User: The target is Bacillus holo-[acyl-carrier-protein] synthase: MGIDIQSINEIESSIEKHGLKFLNKIFTSEEIAYCSNKHKPSQHFAARFSAKEAFLKALGTGIGSGFCLKDVVVLNKDSGEPYLTYCNQVNRVVIEKKLKAFVSLSHSLEYSIAQVILEHDLT

The starting nanobody, numbered sequentially, is: QVQLVESGGGLVRPGGSLRLSCAASGSNIIGYSMGWYRQAPGKQRELVARISITRRTEYADSVKGRFTISRDNAKNAVYLQMNSLKPEDTAVYYCNAILKDDVDIEYWGQGTQVTVSS

The two are predicted to dock like this:
Amino acid sequence: MGIDIQSINEIESSIEKHGLKFLNKIFTSEEIAYCSNKHKPSQHFAARFSAKEAFLKALGTGIGSGFCLKDVVVLNKDSGEPYLTYCNQVNRVVIEKKLKAFVSLSHSLEYSIAQVILEHDLT
Amino acid sequence: QVQLVESGGGLVRPGGSLRLSCAASGSNIIGYSMGWYRQAPGKQRELVARISITRRTEYADSVKGRFTISRDNAKNAVYLQMNSLKPEDTAVYYCNAILKDDVDIEYWGQGTQVTVSS
């Protein structure tokens, strides 16, 4: 299990200062389009940042070392429910270890939080 | 590069309302800070309203509470809702886009005339 909390104001300041240069380091174009269309984009960006960090924490030390946050992708089902997909080396690890991830997101005025639970898919 | 085309200007009586639209093409507006400026004859161009990448808004004091800026990134458009219009709001209104990068890059539309008169 992994949990992470992010300051919405810190994420917002980075976006305001660096624009797409910052966003493209952390998020895919699909994630950027989704969050940018929300009423309060910074909350959604911070939540996704938290989810990516929580996932890497759930993998554990040494496994997640050197992975790019952009390779953990947070998408939404038609219901709005968040789920994770993966790219590159992260995807290979998820397949090799037969991992299934569950993610939950929440926020307040100042912070976004994410929890990730990993389990083995024994099928 | 982005191209900006304003629309929705016209003649309106004092107390009336108008909604300006700025259609962007050539690039999406997601990475841009978007704004509306205006210029009356014989005056310098002034900021009216601005909306950032994260949808933070800024308004000139003269329009606070009367004007609302919004953006729709899916439609590649920016809007200015102008309520309780006054004769002093008469000007050419320009759409502005700033791409945030190592060096900010600024783009302007051609403008749309707003006239507030009896």
């Amino acid at each position: 299990m992994g949990i992470d909390i992010q300051s919405i104001n810190e994420i917002e300041s980075s976006i305001e200062k660096h624009g797409l240069k910052f966003l493209n380091k952390i998020f895919t174009s699909e994630e950027i389009a989704y969050c940018s269309n929300k009423h309060k984009p910074s909350q959604h960006f911070a939540a996704r940042f938290s989810a990516k960090e929580a996932f890497l924490k759930a993998l554990g030390t040494g496994i997640g070392s050197g992975f790019c946050l952009k390779d953990v992708v947070v998408l939404n089902k038609d219901s709005g429910e968040p789920y994770l997909t993966y790219c590159n080396q992260v995807n290979r690890v998820v397949i090799e270890k037969k991992l299934k991830a569950f993610v939950s997101l929440s926020h307040s005025l100042e912070y976004s939080i994410a929890q990730v639970i990993l389990e083995h898919d024994l099928t | 590069q982005v191209q900006l085309v304003e629309s929705g200007g016209g003649l309106v009586r004092p107390g009336g309302s108008l909604r300006l639209s700025c259609a962007a093409s050539g690039s999406n507006i997601i990475g841009y800070s978007m704004g509306w400026y205006r210029q009356a004859p014989g005056k310098q161009r002034e900021l009216v309203a601005r909306i950032s990448i994260t949808r933070r808004t800024e308004y000139a004091d003269s329009v606070k509470g009367r004007f609302t800026i919004s953006r729709d990134n899916a439609k590649n458009a920016v809007y200015l809702q102008m309520n309780s219009l006054k004769p002093e709001d008469t000007a050419v209104y320009y759409c502005n886009a700033i791409l945030k990068d190592d060096v900010d890059i600024e783009y302007w539309g051609q403008g749309t005339q707003v006239t507030v008169s009896s």

Model: All structures here are modelled, and their effects on binding are computed rather than measured.

User: The first step is I30T in the binder's CDR1. I30 lightly touches target I32, A33 and S36.

Model: Predicted binding is reduced, and the variant has no reliable pose. Those faint contacts do little to explain the loss, and the starting design remains the parent.

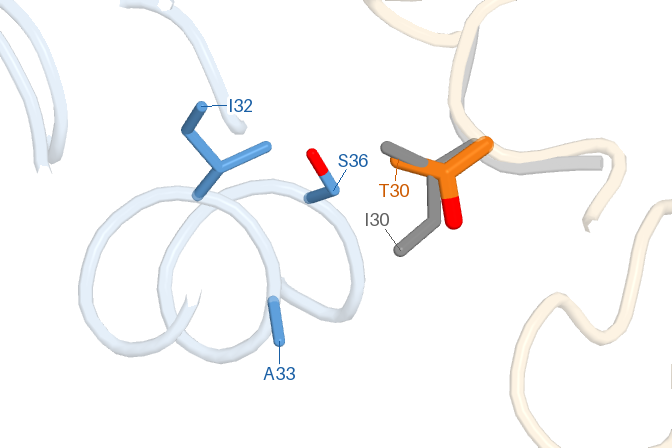
I30T beside target I32, A33 and S36, with the old side chain gray, the new one orange and target residues blue. The close-ups each come from a single predicted structure, whose polar contacts are dashed; the discussion ignores those that don't recur across predictions.

User: What about G31E next door? The glycine just brushes target L20.

Model: It is computed to be strongly unfavorable and is dropped. No dependable pose emerges, perhaps because a charged carboxylate makes a poor neighbor for leucine.

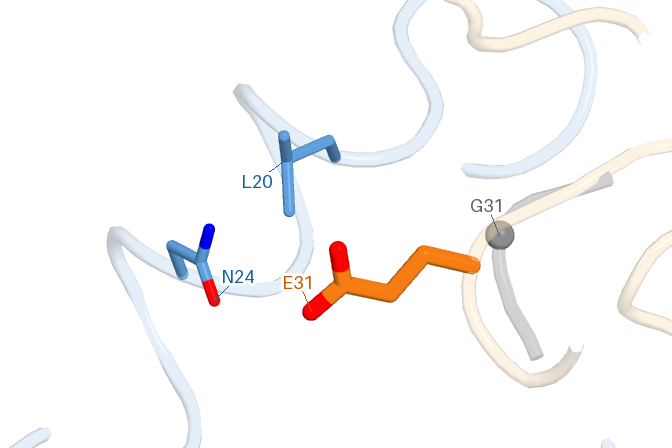
G31E with target L20 and N24.

User: Next come T54N and D102N together. T54 in CDR2 hydrogen-bonds to target E12 and E16 and rests against both and I15. D102 in CDR3 forms a salt bridge with target K21.

Model: Predicted binding is greatly reduced, so neither is kept. The pose becomes uncertain. Losing threonine's shape or aspartate's charge could be responsible, but this step cannot separate them.

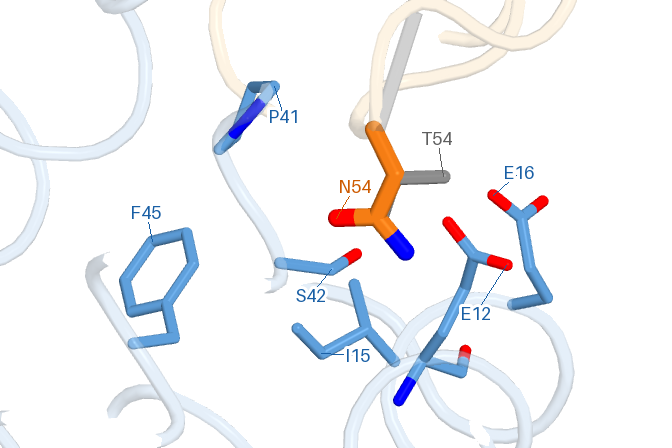
T54N overlaid on the parent's pose, near target E12, I15 and E16.

User: And S52G in CDR2? The serine hydrogen-bonds to target E16.

Model: Predicted binding is greatly improved, and this becomes the parent. G52 hardly touches E16, and T54 loses its bond to E12, but binder I53 now bonds to E16 through its backbone and lies against target G19. Removing the side chain probably lets the loop settle more closely on the helix.

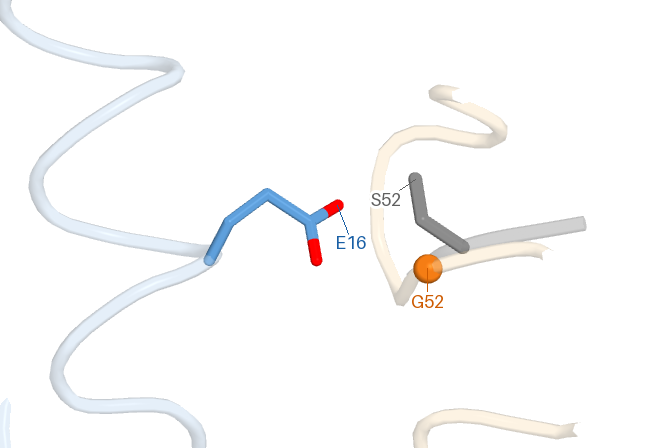
S52G with target E16.

User: What does K100R do in CDR3? The lysine's backbone hydrogen-bonds to that of target L20.

Model: Predicted binding is essentially unchanged, and the parent stays. R100 keeps that bond, adds another to the K21 backbone and leans on target H18, while binder I53 reaches target L23. Both side chains are long and positive, which may make them interchangeable here.

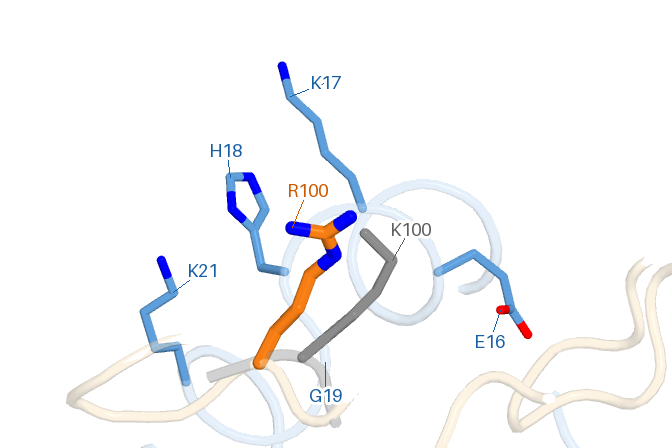
K100R with target E16, K17, H18, G19 and K21.

User: How about I30N? In this parent, I30 grazes target I32 and S36.

Model: The mutation is predicted to be very harmful and is set aside. N30 only skims A33 and S36, although binder T54 regains its hydrogen bond to E12 and R56 forms a salt bridge there. These contacts do not explain so large a loss.

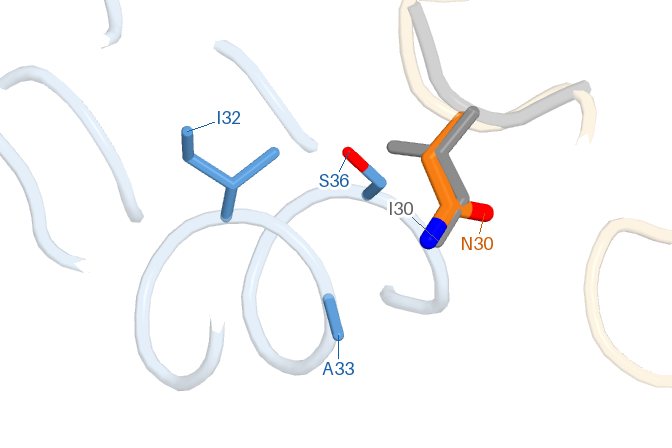
I30N with target I32, A33 and S36.

User: The next step pairs I53L with D101H. I53 sits against target I15 and G19, its backbone bonded to E16, while D101 has only glancing contact with H18, L20 and K21.

Model: Together they are predicted to be harmless, but with no clear gain they are not carried forward. L53 preserves the isoleucine's contacts, and H101 rests on L20. A similarly sized aliphatic residue seems to serve at position 53.

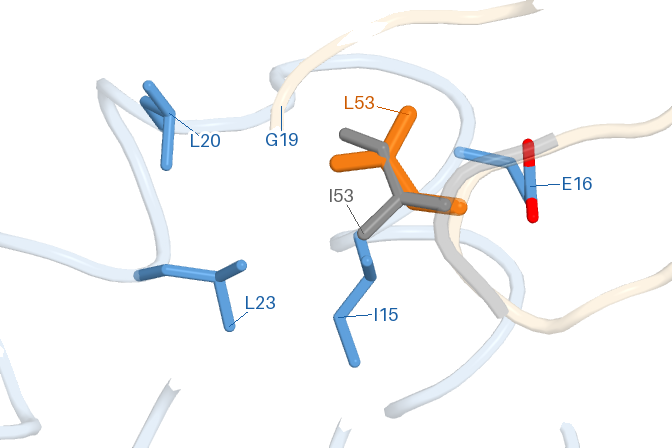
I53L with target I15, E16, G19, L20 and L23.

User: What if those CDR2 residues become charged, with I53K and T54E? I53 covers target I15 and G19, T54 lies on E12, I15 and E16, and both hydrogen-bond to E16.

Model: The pair is computed to be highly unfavorable and is discarded. There is no trustworthy pose. Lysine would bring charge to nonpolar I15, and glutamate would face two target glutamates, so either might contribute.

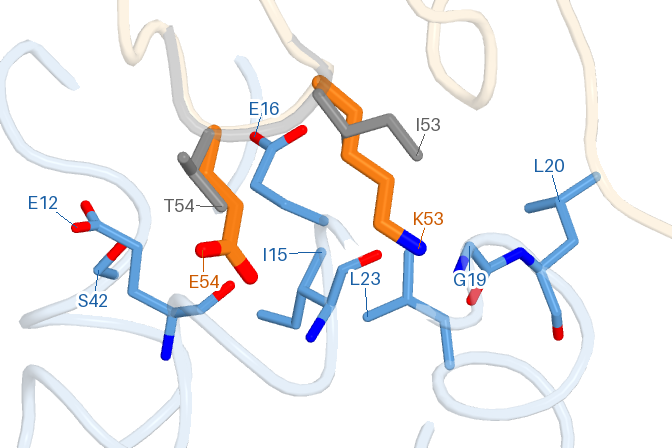
T54E and I53K overlaid on the parent's pose, near target E12, I15, E16 and G19.

User: And T54K alone? It replaces the threonine nestled against target E12, I15 and E16.

Model: Predicted binding is sharply reduced, leaving the parent in place. Despite the complementary charge, no convincing pose forms. The site probably depends on threonine's compact shape and the bond from its hydroxyl to E16.

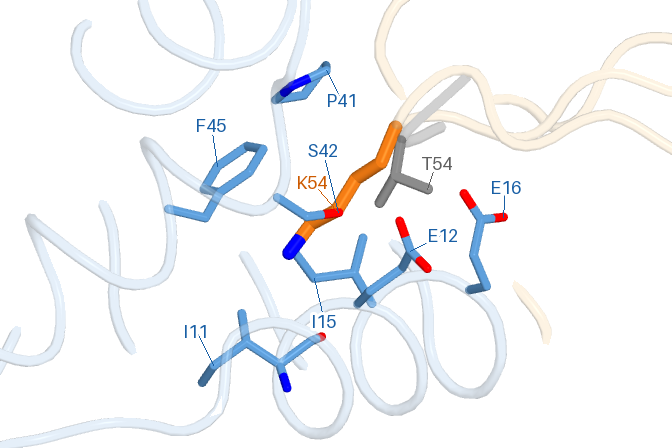
T54K overlaid on the parent's pose, near target E12, I15, E16 and P41.

User: What about R56N in CDR2? The arginine lies along target E12 and E16.

Model: That is predicted to be harmful, so arginine stays. N56 contacts only E16, while binder I53 loses G19 and K100 loses its backbone bond to L20. A long, positive side chain likely suits this acidic patch and helps hold the binder in position.

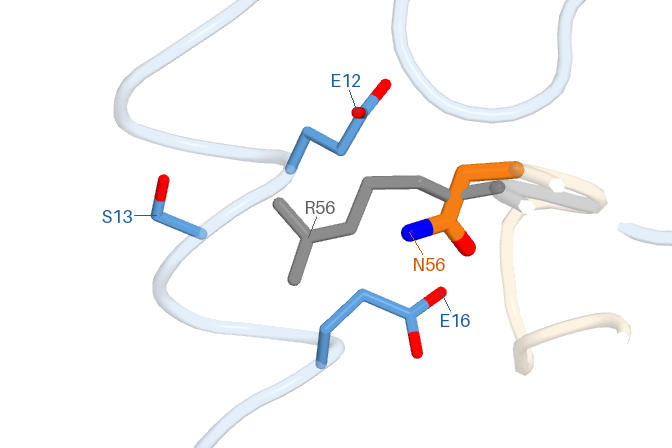
R56N with target E12, S13 and E16.

User: Now take T54W with K100Q. T54 contacts target E12, I15 and E16, and K100 makes a backbone bond to L20.

Model: This combination is computed to be very unfavorable, and neither is retained. The pose is again unreliable. An oversized tryptophan would fit the pattern at position 54, though glutamine's share is unknown.

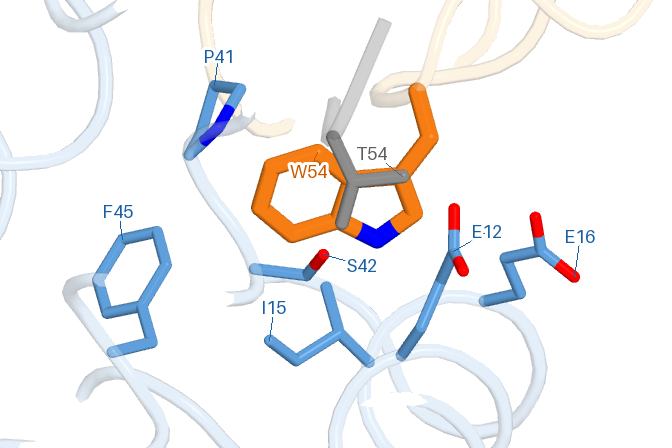
T54W with target E12, I15, E16, P41, S42 and F45.

User: How do I53F and D102L fare? I53 meets target I15, G19 and E16, and D102 now only brushes K21.

Model: Predicted binding is much reduced, and the parent stands. F53 keeps I15 and the backbone bond to E16, but trades G19 for L23 and S36. L102 has no lasting target contact. Elsewhere, binder R56 bonds to S13 and D101 settles on L20. The ring may shift the loop, or the lost negative charge near K21 may matter.

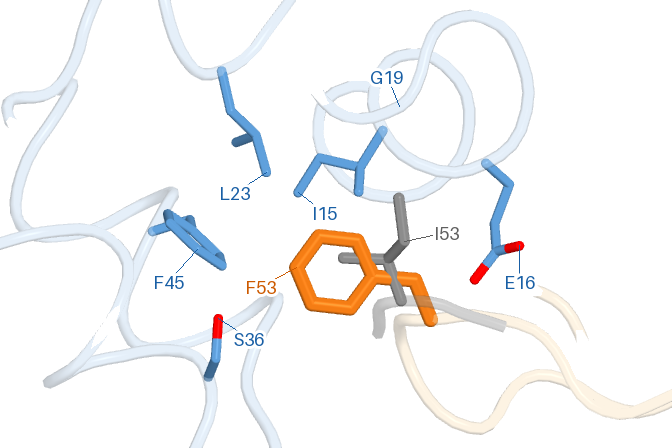
I53F with target I15, E16, G19, L23, S36 and F45.

User: What about I30N combined with D102I? The old residues lightly touch target I32 and S36, and K21, respectively.

Model: The pair is predicted to be harmful and is not adopted. N30 skims A33, S36 and N37, and I102 remains marginal at K21. Binder T54, N73 and K100 gain hydrogen bonds to E12, the S36 backbone and the E16 backbone, respectively, so the contacts leave the decline unexplained.

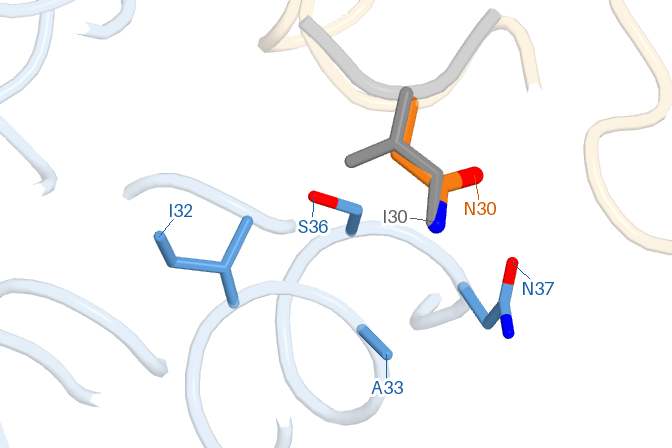
I30N with target I32, A33, S36 and N37.

User: Next are G31V and K100R. G31 grazes target L20, and K100 bonds to that residue's backbone.

Model: Predicted binding is improved, making this the new parent. V31 presses against L20, and R100 again lies on H18 with backbone bonds to L20 and K21. Binder I30 moves snugly against S36, T54 bonds to E12, and R56 bonds to S13. Since K100R alone is neutral, the gain probably comes from valine's hydrophobic contact, possibly in concert with the arginine.

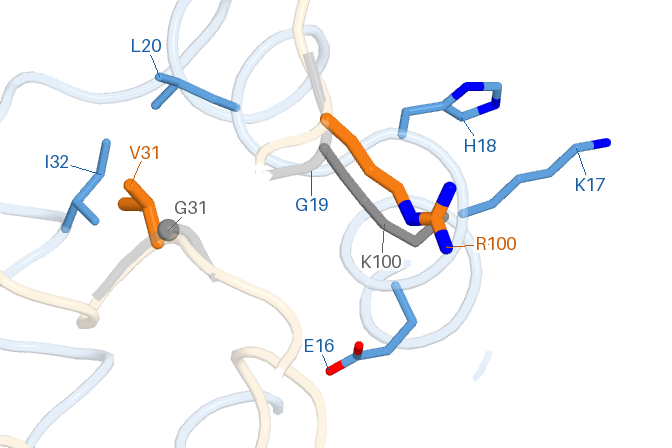
K100R and G31V with target E16, K17, H18, G19, L20 and I32.

User: What happens with L99N in CDR3? The leucine also rests on target L20.

Model: It is predicted to be severely harmful, so leucine stays. N99 scarcely reaches L20. A polar amide presumably cannot replace the hydrophobic contact between two leucines.

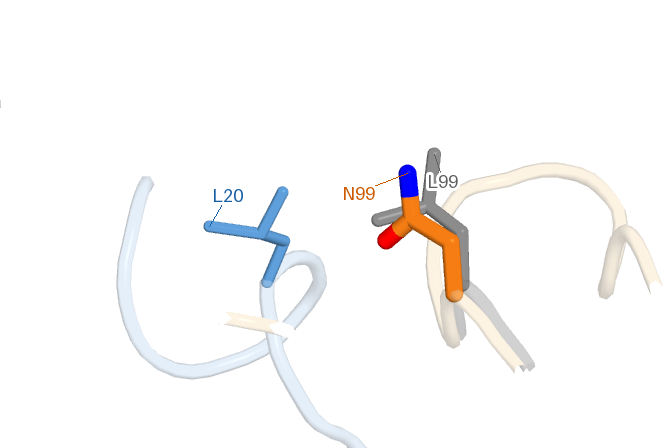
L99N with target L20.

User: And I30N on this parent, where I30 sits firmly against target A33 and S36?

Model: Here it is computed to be favorable and is kept. N30 hydrogen-bonds to S36. Binder R55 gains contact with P41, and framework N73 bonds to N37 and the S36 backbone, while T54 loses its bond to E12. Since I30N is unfavorable earlier, V31 and R100 may position the binder so that the amide can make its bond.

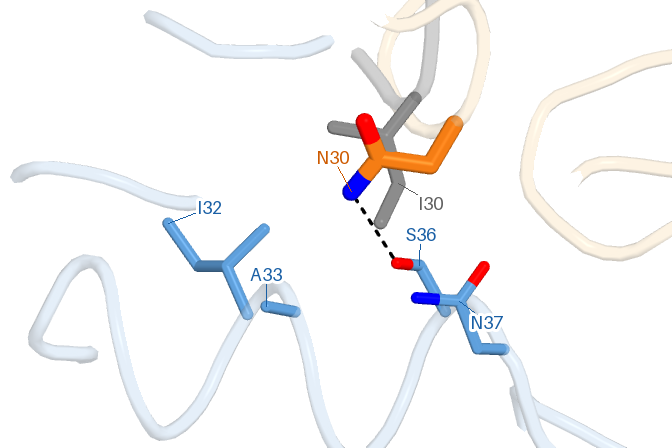
I30N with target I32, A33, S36 and N37.

User: Which design is best overall?

Model: The one carrying I30N, G31V, S52G and K100R has a confidently modelled interface and greatly improved predicted binding over the start: QVQLVESGGGLVRPGGSLRLSCAASGSNINVYSMGWYRQAPGKQRELVARIGITRRTEYADSVKGRFTISRDNAKNAVYLQMNSLKPEDTAVYYCNAILRDDVDIEYWGQGTQVTVSS

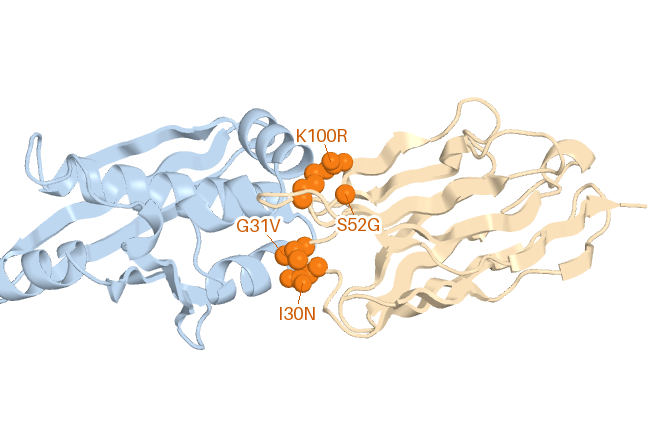
The whole final complex, with the target pale blue, the binder pale orange and side chains that differ from the start as orange spheres.

User: What does this target want from a binder?

Model: At the target's E12, I15 and E16 patch, the predictions favor glycine at binder position 52, isoleucine or probably leucine at 53, threonine at 54 and arginine at 56. Around target L20, they favor hydrophobic V31 and L99, with arginine or lysine at 100 making backbone bonds. Near target S36 to P41, binder R55 and N73 supply hydrogen bonds, though neither is varied, and asparagine at 30 is favored only with V31 and R100 present.

The predictions argue against replacing T54, shortening R56 to asparagine, or facing L20 with glutamate at 31 or asparagine at 99. Charge or an aromatic ring at 53 and replacements for D102 are also suspect, but that evidence comes only from paired mutations.